Student: A methionine just past a target helix lies against several binder side chains at once. What protein does it belong to?

Tutor: The RNA 2',3'-cyclic phosphodiesterase from Alcanivorax, paired here with an 83-residue minibinder. Every structure and binding outcome we discuss is a computer prediction, not a measurement.

Student: The target sequence is: MRCFIGVHVAGRLSQDCRMLAMGLPAATPRPNLHMTLAFLGERPQGFIDKLCPALSVTAAQTSPFTLTFDRCEPFPAAQGPFLALTTDAPPQLLVLHQRIWDTLVNFGVIRESRALRPHITLAKPGQSMSIKEGQWPLPVNEICLYASEPGQQGGAPSYRPLSRFALADG

The starting binder is: MKISEMSFEELRKELSILQYKVNNLKLTSEEYREIFKIAKKMFSAVLDAEEKDEELEESIFKLGRKIVKKTKNDPNFNYEELL

In silico complex, binder last:
Amino acid sequence: MRCFIGVHVAGRLSQDCRMLAMGLPAATPRPNLHMTLAFLGERPQGFIDKLCPALSVTAAQTSPFTLTFDRCEPFPAAQGPFLALTTDAPPQLLVLHQRIWDTLVNFGVIRESRALRPHITLAKPGQSMSIKEGQWPLPVNEICLYASEPGQQGGAPSYRPLSRFALADG
Amino acid sequence: MKISEMSFEELRKELSILQYKVNNLKLTSEEYREIFKIAKKMFSAVLDAEEKDEELEESIFKLGRKIVKKTKNDPNFNYEELL
């Protein structure tokens, strides 16, 4: 199954994301809103079963924090194709990301060479969009392992939570 | 009555009226703009509600999407101003 690790977007932030995407094509459905931390690719159930206890330990090493997104902009490039909330990665997120990848490498996942670019994908517009500045806080209290399931008849993929791993107060 | 005070039943009735107008009438740029502003207020109200109504939420979103599609070539309509 295709898997990734991310932070689920819910509550007020999910409402703000939906309002920002109103009228836009291929808008992210509210259940799918997330920030990706690591792509795992295609993995068998046995791999997932062994990884989950290790991710639980990894998550518990980092205290919860709030990540505030401050731009709504074309992503990954100036021409898109997406519209996303973005921000620069603060130290707390970089540490969490590094710990996740140290765990994944121990399980044989090839380390991603590109730097983390924190983002929440809102939609896929048919044209360039203006940059908007703002303050959109994301509470980071847990990480989630998702299965990415293909959409029916070319629809948006479905992201099914497989497991959630709480961060712990240090 | 203000949109923030409407029940989901009242919002569904208003949505039906707006859907009819967008689907069946030839509207001016200003009329599209006003309907989109109303749809945003309705969407905000549904999103803020304690109870969720995913069908109503998506129906209002689709109305907004339809307006943007119908106005994509209108030089007097800039949907980015309404986001």
């Amino acid at each position: 199954m295709r898997c990734f690790i991310g932070v689920h977007v819910a509550g007020r932030l999910s409402q703000d994301c939906r309002m920002l995407a109103m009228g836009l094509p291929a808008a992210t459905p509210r259940p799918n809103l997330h920030m990706t931390l690591a792509f795992l690719g295609e993995r068998p159930q046995g791999f997932i079963d062994k990884l989950c206890p290790a991710l639980s330990v990894t998550a518990a090493q980092t205290s919860p924090f709030t990540l505030t997104f401050d731009r709504c902009e074309p992503f990954p490039a100036a021409q898109g194709p997406f519209l996303a909330l973005t921000t620069d990665a603060p130290p707390q997120l970089l540490v969490l990301h590094q710990r996740i990848w140290d765990t994944l490498v121990n399980f044989g996942v090839i380390r991603e060479s590109r730097a983390l670019r924190p983002h929440i994908t809102l939609a896929k517009p048919g044209q360039s969009m203006s940059i908007k500045e703002g303050q959109w806080p994301l509470p980071v209290n847990e990480i989630c392992l998702y299965a990415s399931e293909p959409g029916q008849q070319g629809g948006a993929p479905s992201y099914r939570p497989l497991s959630r791993f709480a961060l712990a107060d240090g | 009555m203000k949109i923030s005070e409407m029940s989901f039943e009242e919002l569904r009735k208003e949505l039906s009226i707006l859907q009819y107008k967008v689907n069946n009438l030839k509207l001016t740029s200003e009329e599209y703009r006003e309907i989109f502003k109303i749809a945003k207020k309705m969407f905000s109200a549904v999103l803020d509600a304690e109870e969720k109504d995913e069908e109503l939420e998506e129906s209002i979103f689709k109305l907004g999407r339809k307006i943007v599609k119908k106005t994509k070539n209108d030089p007097n309509f800039n949907y980015e101003e309404l986001l």

Round one makes D48E, R65Y and E80T. Binder D48 pairs with target R12, R65 lies along target G23, L24 and P25, and E80 touches target M129 and hydrogen-bonds to S130. What happens?

Tutor: The modelled interaction gets weaker. E48 and Y65 keep their partners, but T80 loses the bonds to target S130, perhaps because threonine is too short.

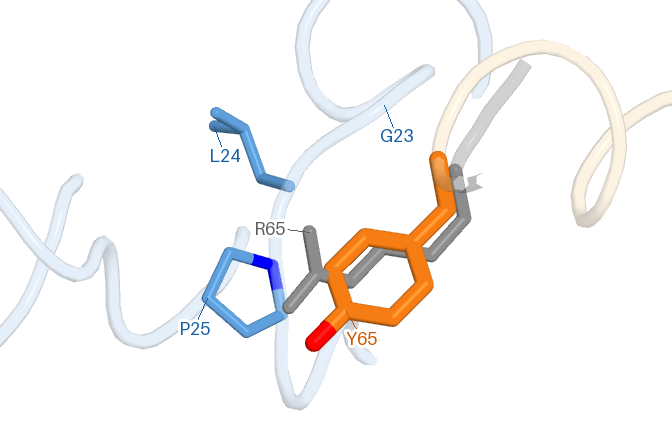
R65Y beside target G23, L24 and P25, with the old side chain gray, the new one orange and target residues blue. Only one of the repeated predictions is pictured each time, with dashes for its possible hydrogen bonds; a bond that most other predictions lack is treated as absent in the text.

Student: Round two makes S44K and G64A. S44 touches target M19, while G64 grazes target M22 and G23.

Tutor: These are expected to enhance affinity greatly, and they enter the working design. A64 rests against target M22, and binder R65 gains a bond to target G23's backbone. K44 keeps target M19, despite nearing the target's positive R12. Alanine may fill a gap and steady its helix, though neither substitution is tested alone.

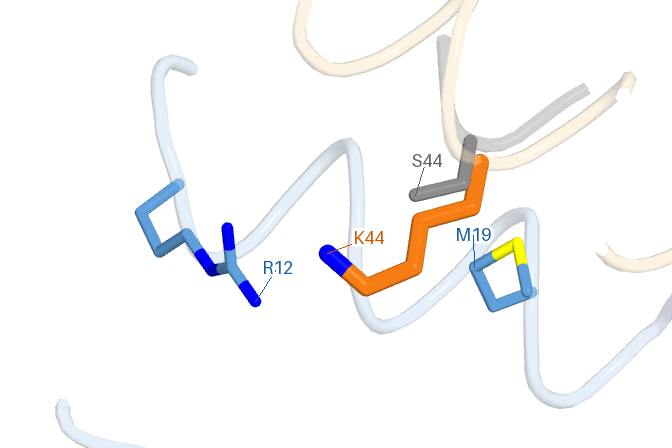
S44K beside target R12 and M19.

Student: What about E58S, R65M and E80D? E58 pairs with target R18, R65 holds the target's G23–P25 loop, and E80 meets target M129 and S130.

Tutor: Predicted affinity falls sharply. D80 keeps its hydrogen bonds, but S58 loses the salt bridge and M65 leaves the loop, losses that probably contribute.

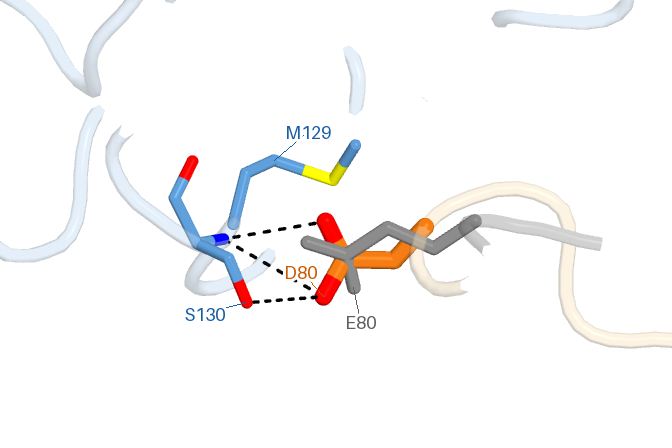
E80D beside target M129 and S130.

Student: Round four makes L47M and E57Q. L47 touches target Q15, R18 and M19, and E57 bridges target R18 and R30.

Tutor: This pair is expected to reduce affinity. M47 trades target R18 for R12, and Q57 bonds to target Q15. A neutral amide probably cannot make up for the lost salt bridges.

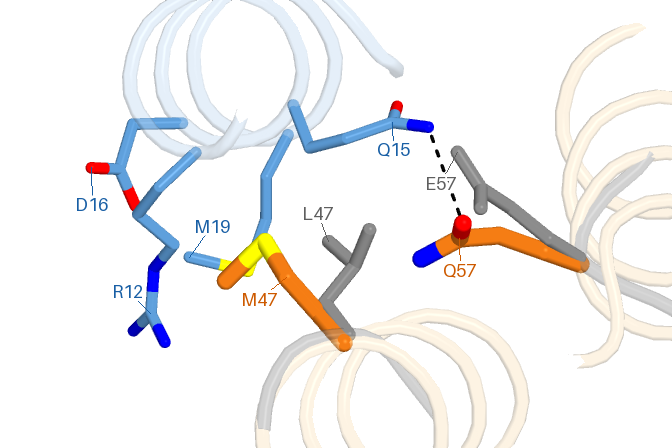
L47M and E57Q near target R12, Q15, D16 and M19, with the old binder overlaid on the new pose.

Student: And L47H with R65Q? L47's backbone bonds to target Q15, and R65 bonds to target G23's backbone.

Tutor: The modelled interaction gets much weaker. H47 bonds to target R12 and D16, and Q65 to the backbone of target M22 and L24. These bonds seemingly fail to repay the packing both positions surrender.

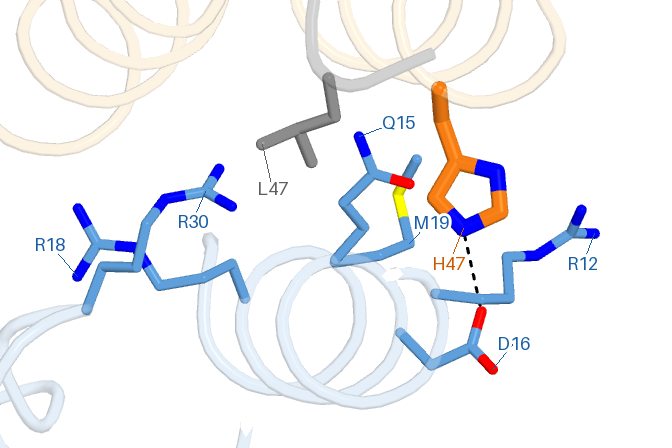
L47H among target R12, Q15, D16, R18 and M19.

Student: Round six makes S16K, D53N and F61A. Only F61 has steady contacts, covering target R18, A21, M22, G23 and A27.

Tutor: Predicted affinity is essentially unchanged, so the working design stays. A61 merely brushes target R18, and K16 and N53 find no partners. The contacts don't explain why losing the ring is tolerated.

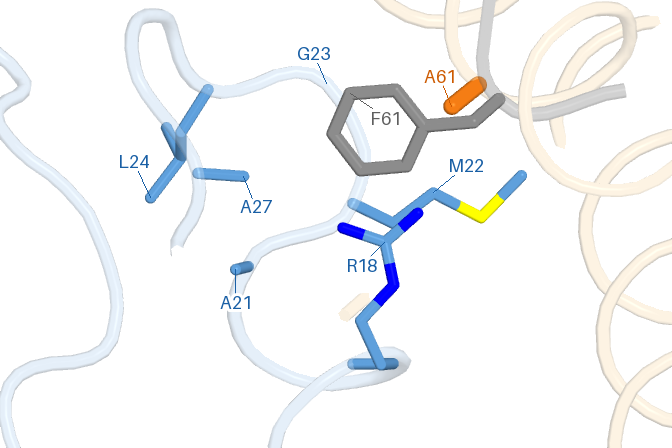
F61A beside target R18, A21, M22, G23 and A27.

Student: Next come L47H, D48Q and K52L. L47 sits against target Q15, R18 and M19, D48 pairs with target R12, and K52 grazes target Q15.

Tutor: Together they weaken the modelled interaction. L52 reaches target R30, but H47 keeps only target Q15 and Q48 loses the salt bridge. Histidine again seems a poor substitute for leucine's nonpolar surface.

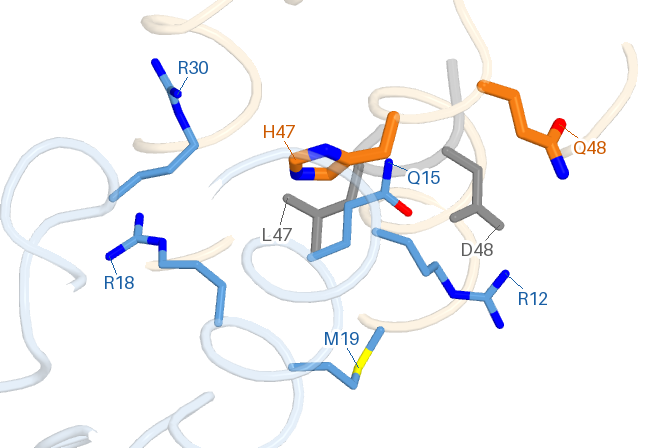
L47H and D48Q near target R12, Q15, R18 and M19.

Student: Round eight makes K40R and L83V. K40 lies against target M19 and M22, and L83 against target M22 and L24.

Tutor: The modelled interaction gets stronger, and both substitutions carry forward. R40 keeps that packing and bonds to target M19's backbone, while binder Y79 bonds to target M22's backbone. V83 only skims target K132, so the added bonds may explain the gain.

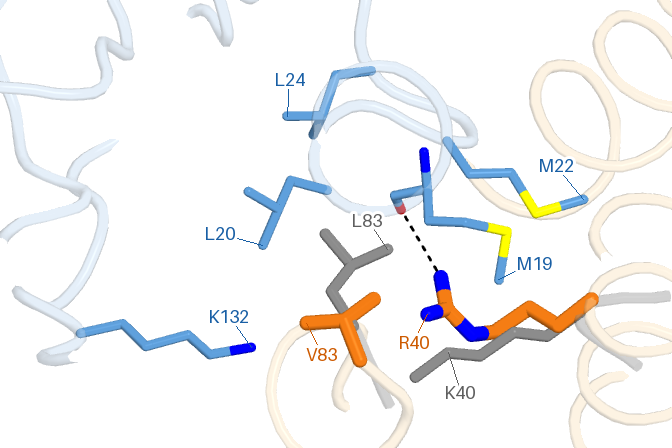
L83V and K40R near target M19, M22, L24 and K132.

Student: What of D48K, K52D and V83L? D48 now grazes target Q15, K52 sits near target R30, and V83 skims target K132.

Tutor: Expected affinity holds level, and none is kept. D52 pairs with target R30 and L83 regains target M22 and L24, but binder Y79 loses its backbone partner. Gains and losses may cancel.

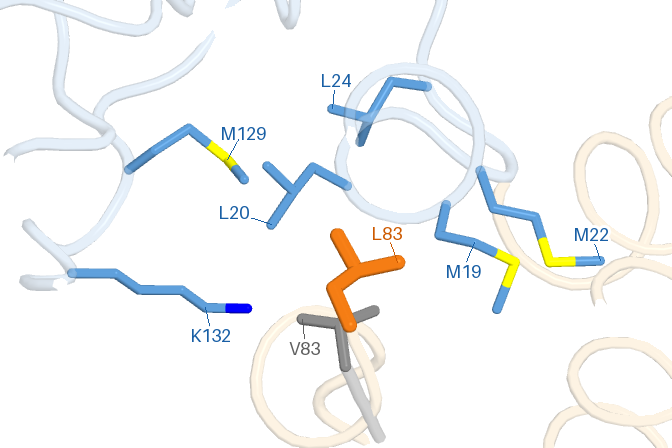
V83L beside target M22, L24 and K132.

Student: Round ten makes D48P and I60Q. The old residues scarcely reach target Q15 and M22, respectively.

Tutor: A large drop in affinity is predicted. The pose shifts, binder R40 loses its bond, and binder L47 leaves target R18 and M19. Proline may distort its helix, and glutamine may unsettle the binder's core.

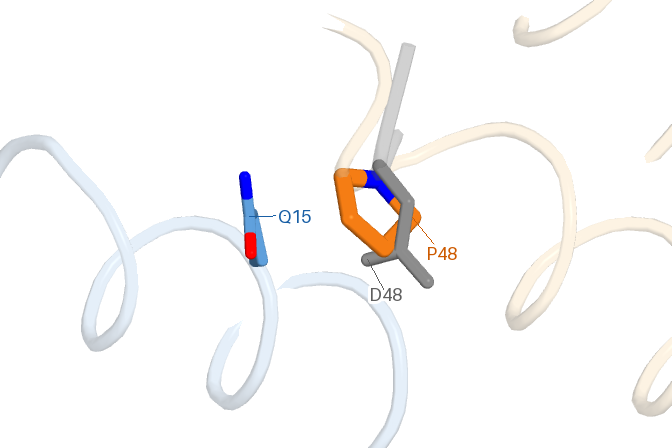
D48P beside target Q15.

Student: And A39W with D48Y? A39 lightly touches target M22, as D48 does target Q15.

Tutor: They are expected to reduce affinity greatly. Y48 contacts target R12, Q15, D16 and M19, but W39 finds no steady partner, and binder R40 and R65 lose their bonds to the target backbone. The added bulk possibly disturbs the fit.

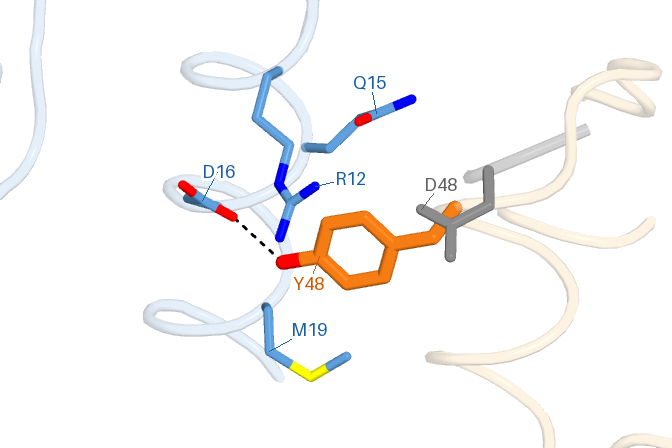
D48Y among target R12, Q15, D16 and M19.

Student: Round twelve makes F36I and L47K. F36 brushes target M22, and L47 covers target Q15, R18 and M19.

Tutor: Modelled binding weakens. The pose moves, I36 meets target G23, and K47 pairs with target D16 but approaches R12. That repulsion, and binder E57's lost bridge to target R18, may outweigh the gains.

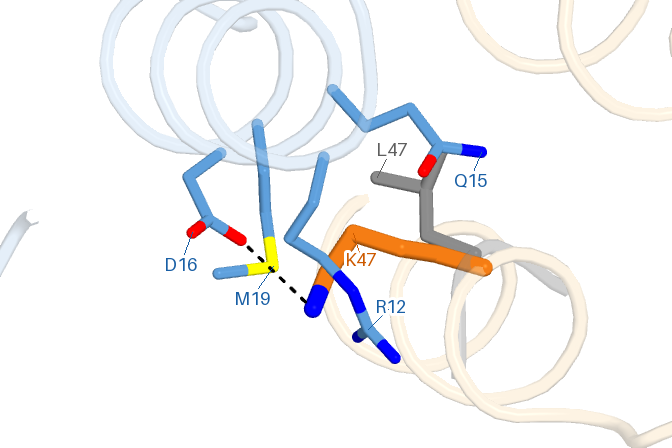
L47K near target R12, Q15, D16 and M19, with the old binder overlaid on the new pose.

Student: What about D48K, K52D and D53N? D48 grazes target Q15, K52 faces target R30, and D53 has no steady contact.

Tutor: These are expected to enhance affinity, and all join the working design. D52 turns repulsion from target R30 into a salt bridge, and binder L47 also reaches that arginine. Charge matching plausibly helps, but round nine forms the same bridge without benefit. The difference is having N53, which touches nothing steadily, and V83 instead of leucine.

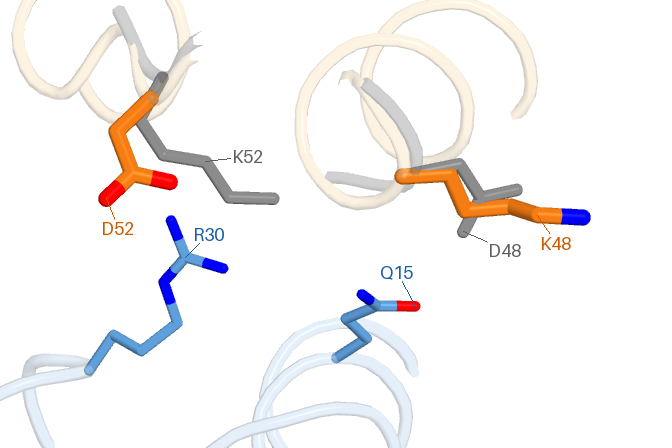
K52D and D48K beside target Q15 and R30.

Student: Round fourteen makes E57D and V68K. E57 spans target R18 and R30, and V68 rests on target G23.

Tutor: The modelled interaction becomes far weaker. K68 reaches target L24 and Q127, but target R30 loses its bridges to binder positions 52 and 57. Aspartate may be too short to serve both arginines, though K68 could share the blame.

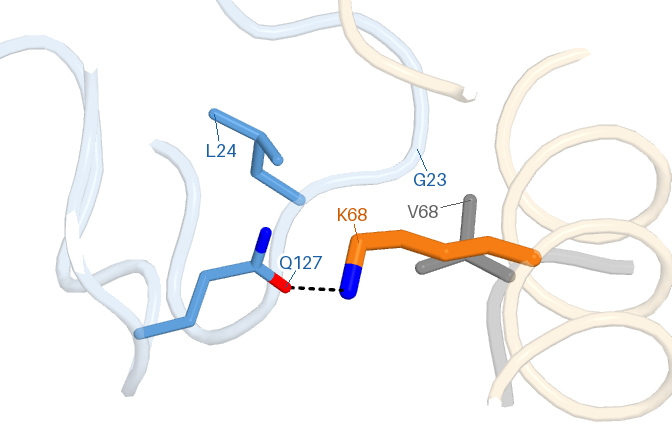
V68K beside target G23, L24 and Q127.

Student: And F43L, E58D and Y79S? F43 covers target R18, M19 and M22, E58 pairs with target R18, and Y79 meets target M22 and L24.

Tutor: Predicted affinity declines. D58 keeps its bridge, but L43 loses target R18 and S79 has no steady contact. The smaller side chains probably leave the surface less well covered.

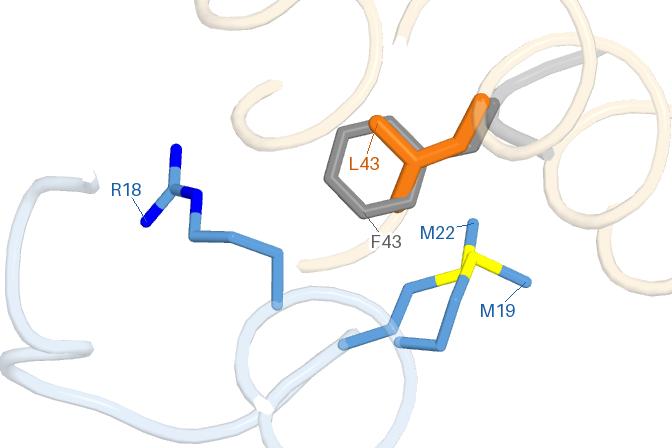
F43L beside target R18, M19 and M22.

Student: Round sixteen makes K48M and F61I. K48 skims target Q15, while F61 spreads over target R18, A21, M22, G23 and A27.

Tutor: The pair is expected to reduce affinity substantially. I61 retains only target M22, and binder E57 loses target R18. Since alanine is tolerated in round six, ring loss alone seems insufficient; isoleucine's branching, or M48, may matter.

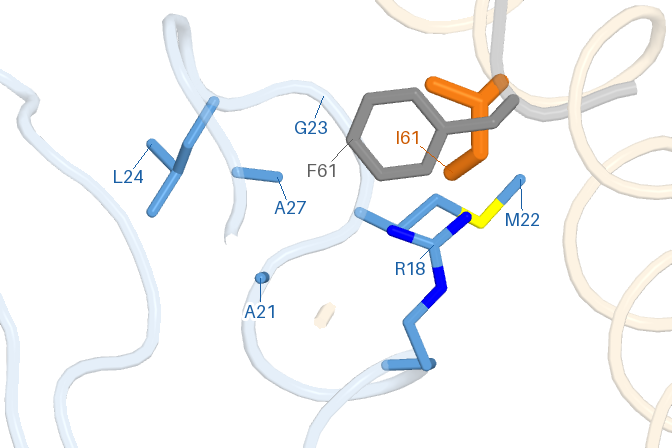
F61I beside target R18, A21, M22, G23 and A27.

Student: Which design comes out best?

Tutor: The one carrying K40R, S44K, D48K, K52D, D53N and G64A. Its interface is confidently modelled, and its predicted binding is far stronger than at the start.

Its sequence is: MKISEMSFEELRKELSILQYKVNNLKLTSEEYREIFKIARKMFKAVLKAEEDNEELEESIFKLARKIVKKTKNDPNFNYEELV

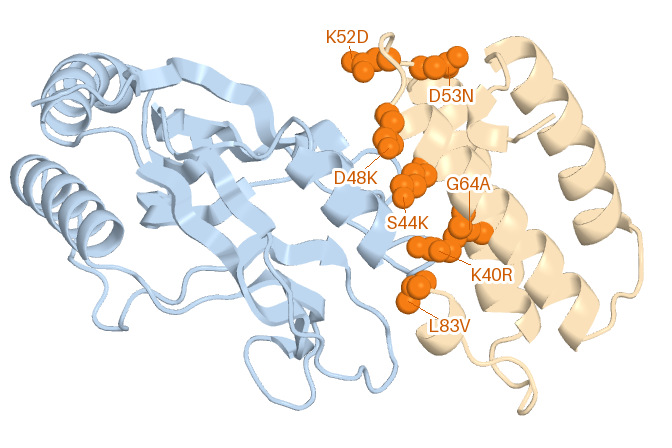
The final complex, with the target pale blue, the binder pale orange and substituted side chains as orange spheres.

Student: So what does this target want from a binder?

Tutor: The predictions favor close packing around target M19 and M22, supplied by binder R40, aromatic F43, K44, nonpolar L47 and small A64. They favor acids at binder 52, 57 and 58 facing target R18 and R30, with glutamate's reach at 57. Binder R65, V68 and Y79 hold the target's M22–P25 loop, and binder E80 bonds to target S130. Binder F61 covers much surface but appears replaceable in some settings.

They disfavor histidine or lysine at binder 47, shortening or neutralizing E57, and the combinations containing P48, W39, I61 or K68. Because substitutions always come in groups, each preference remains an inference.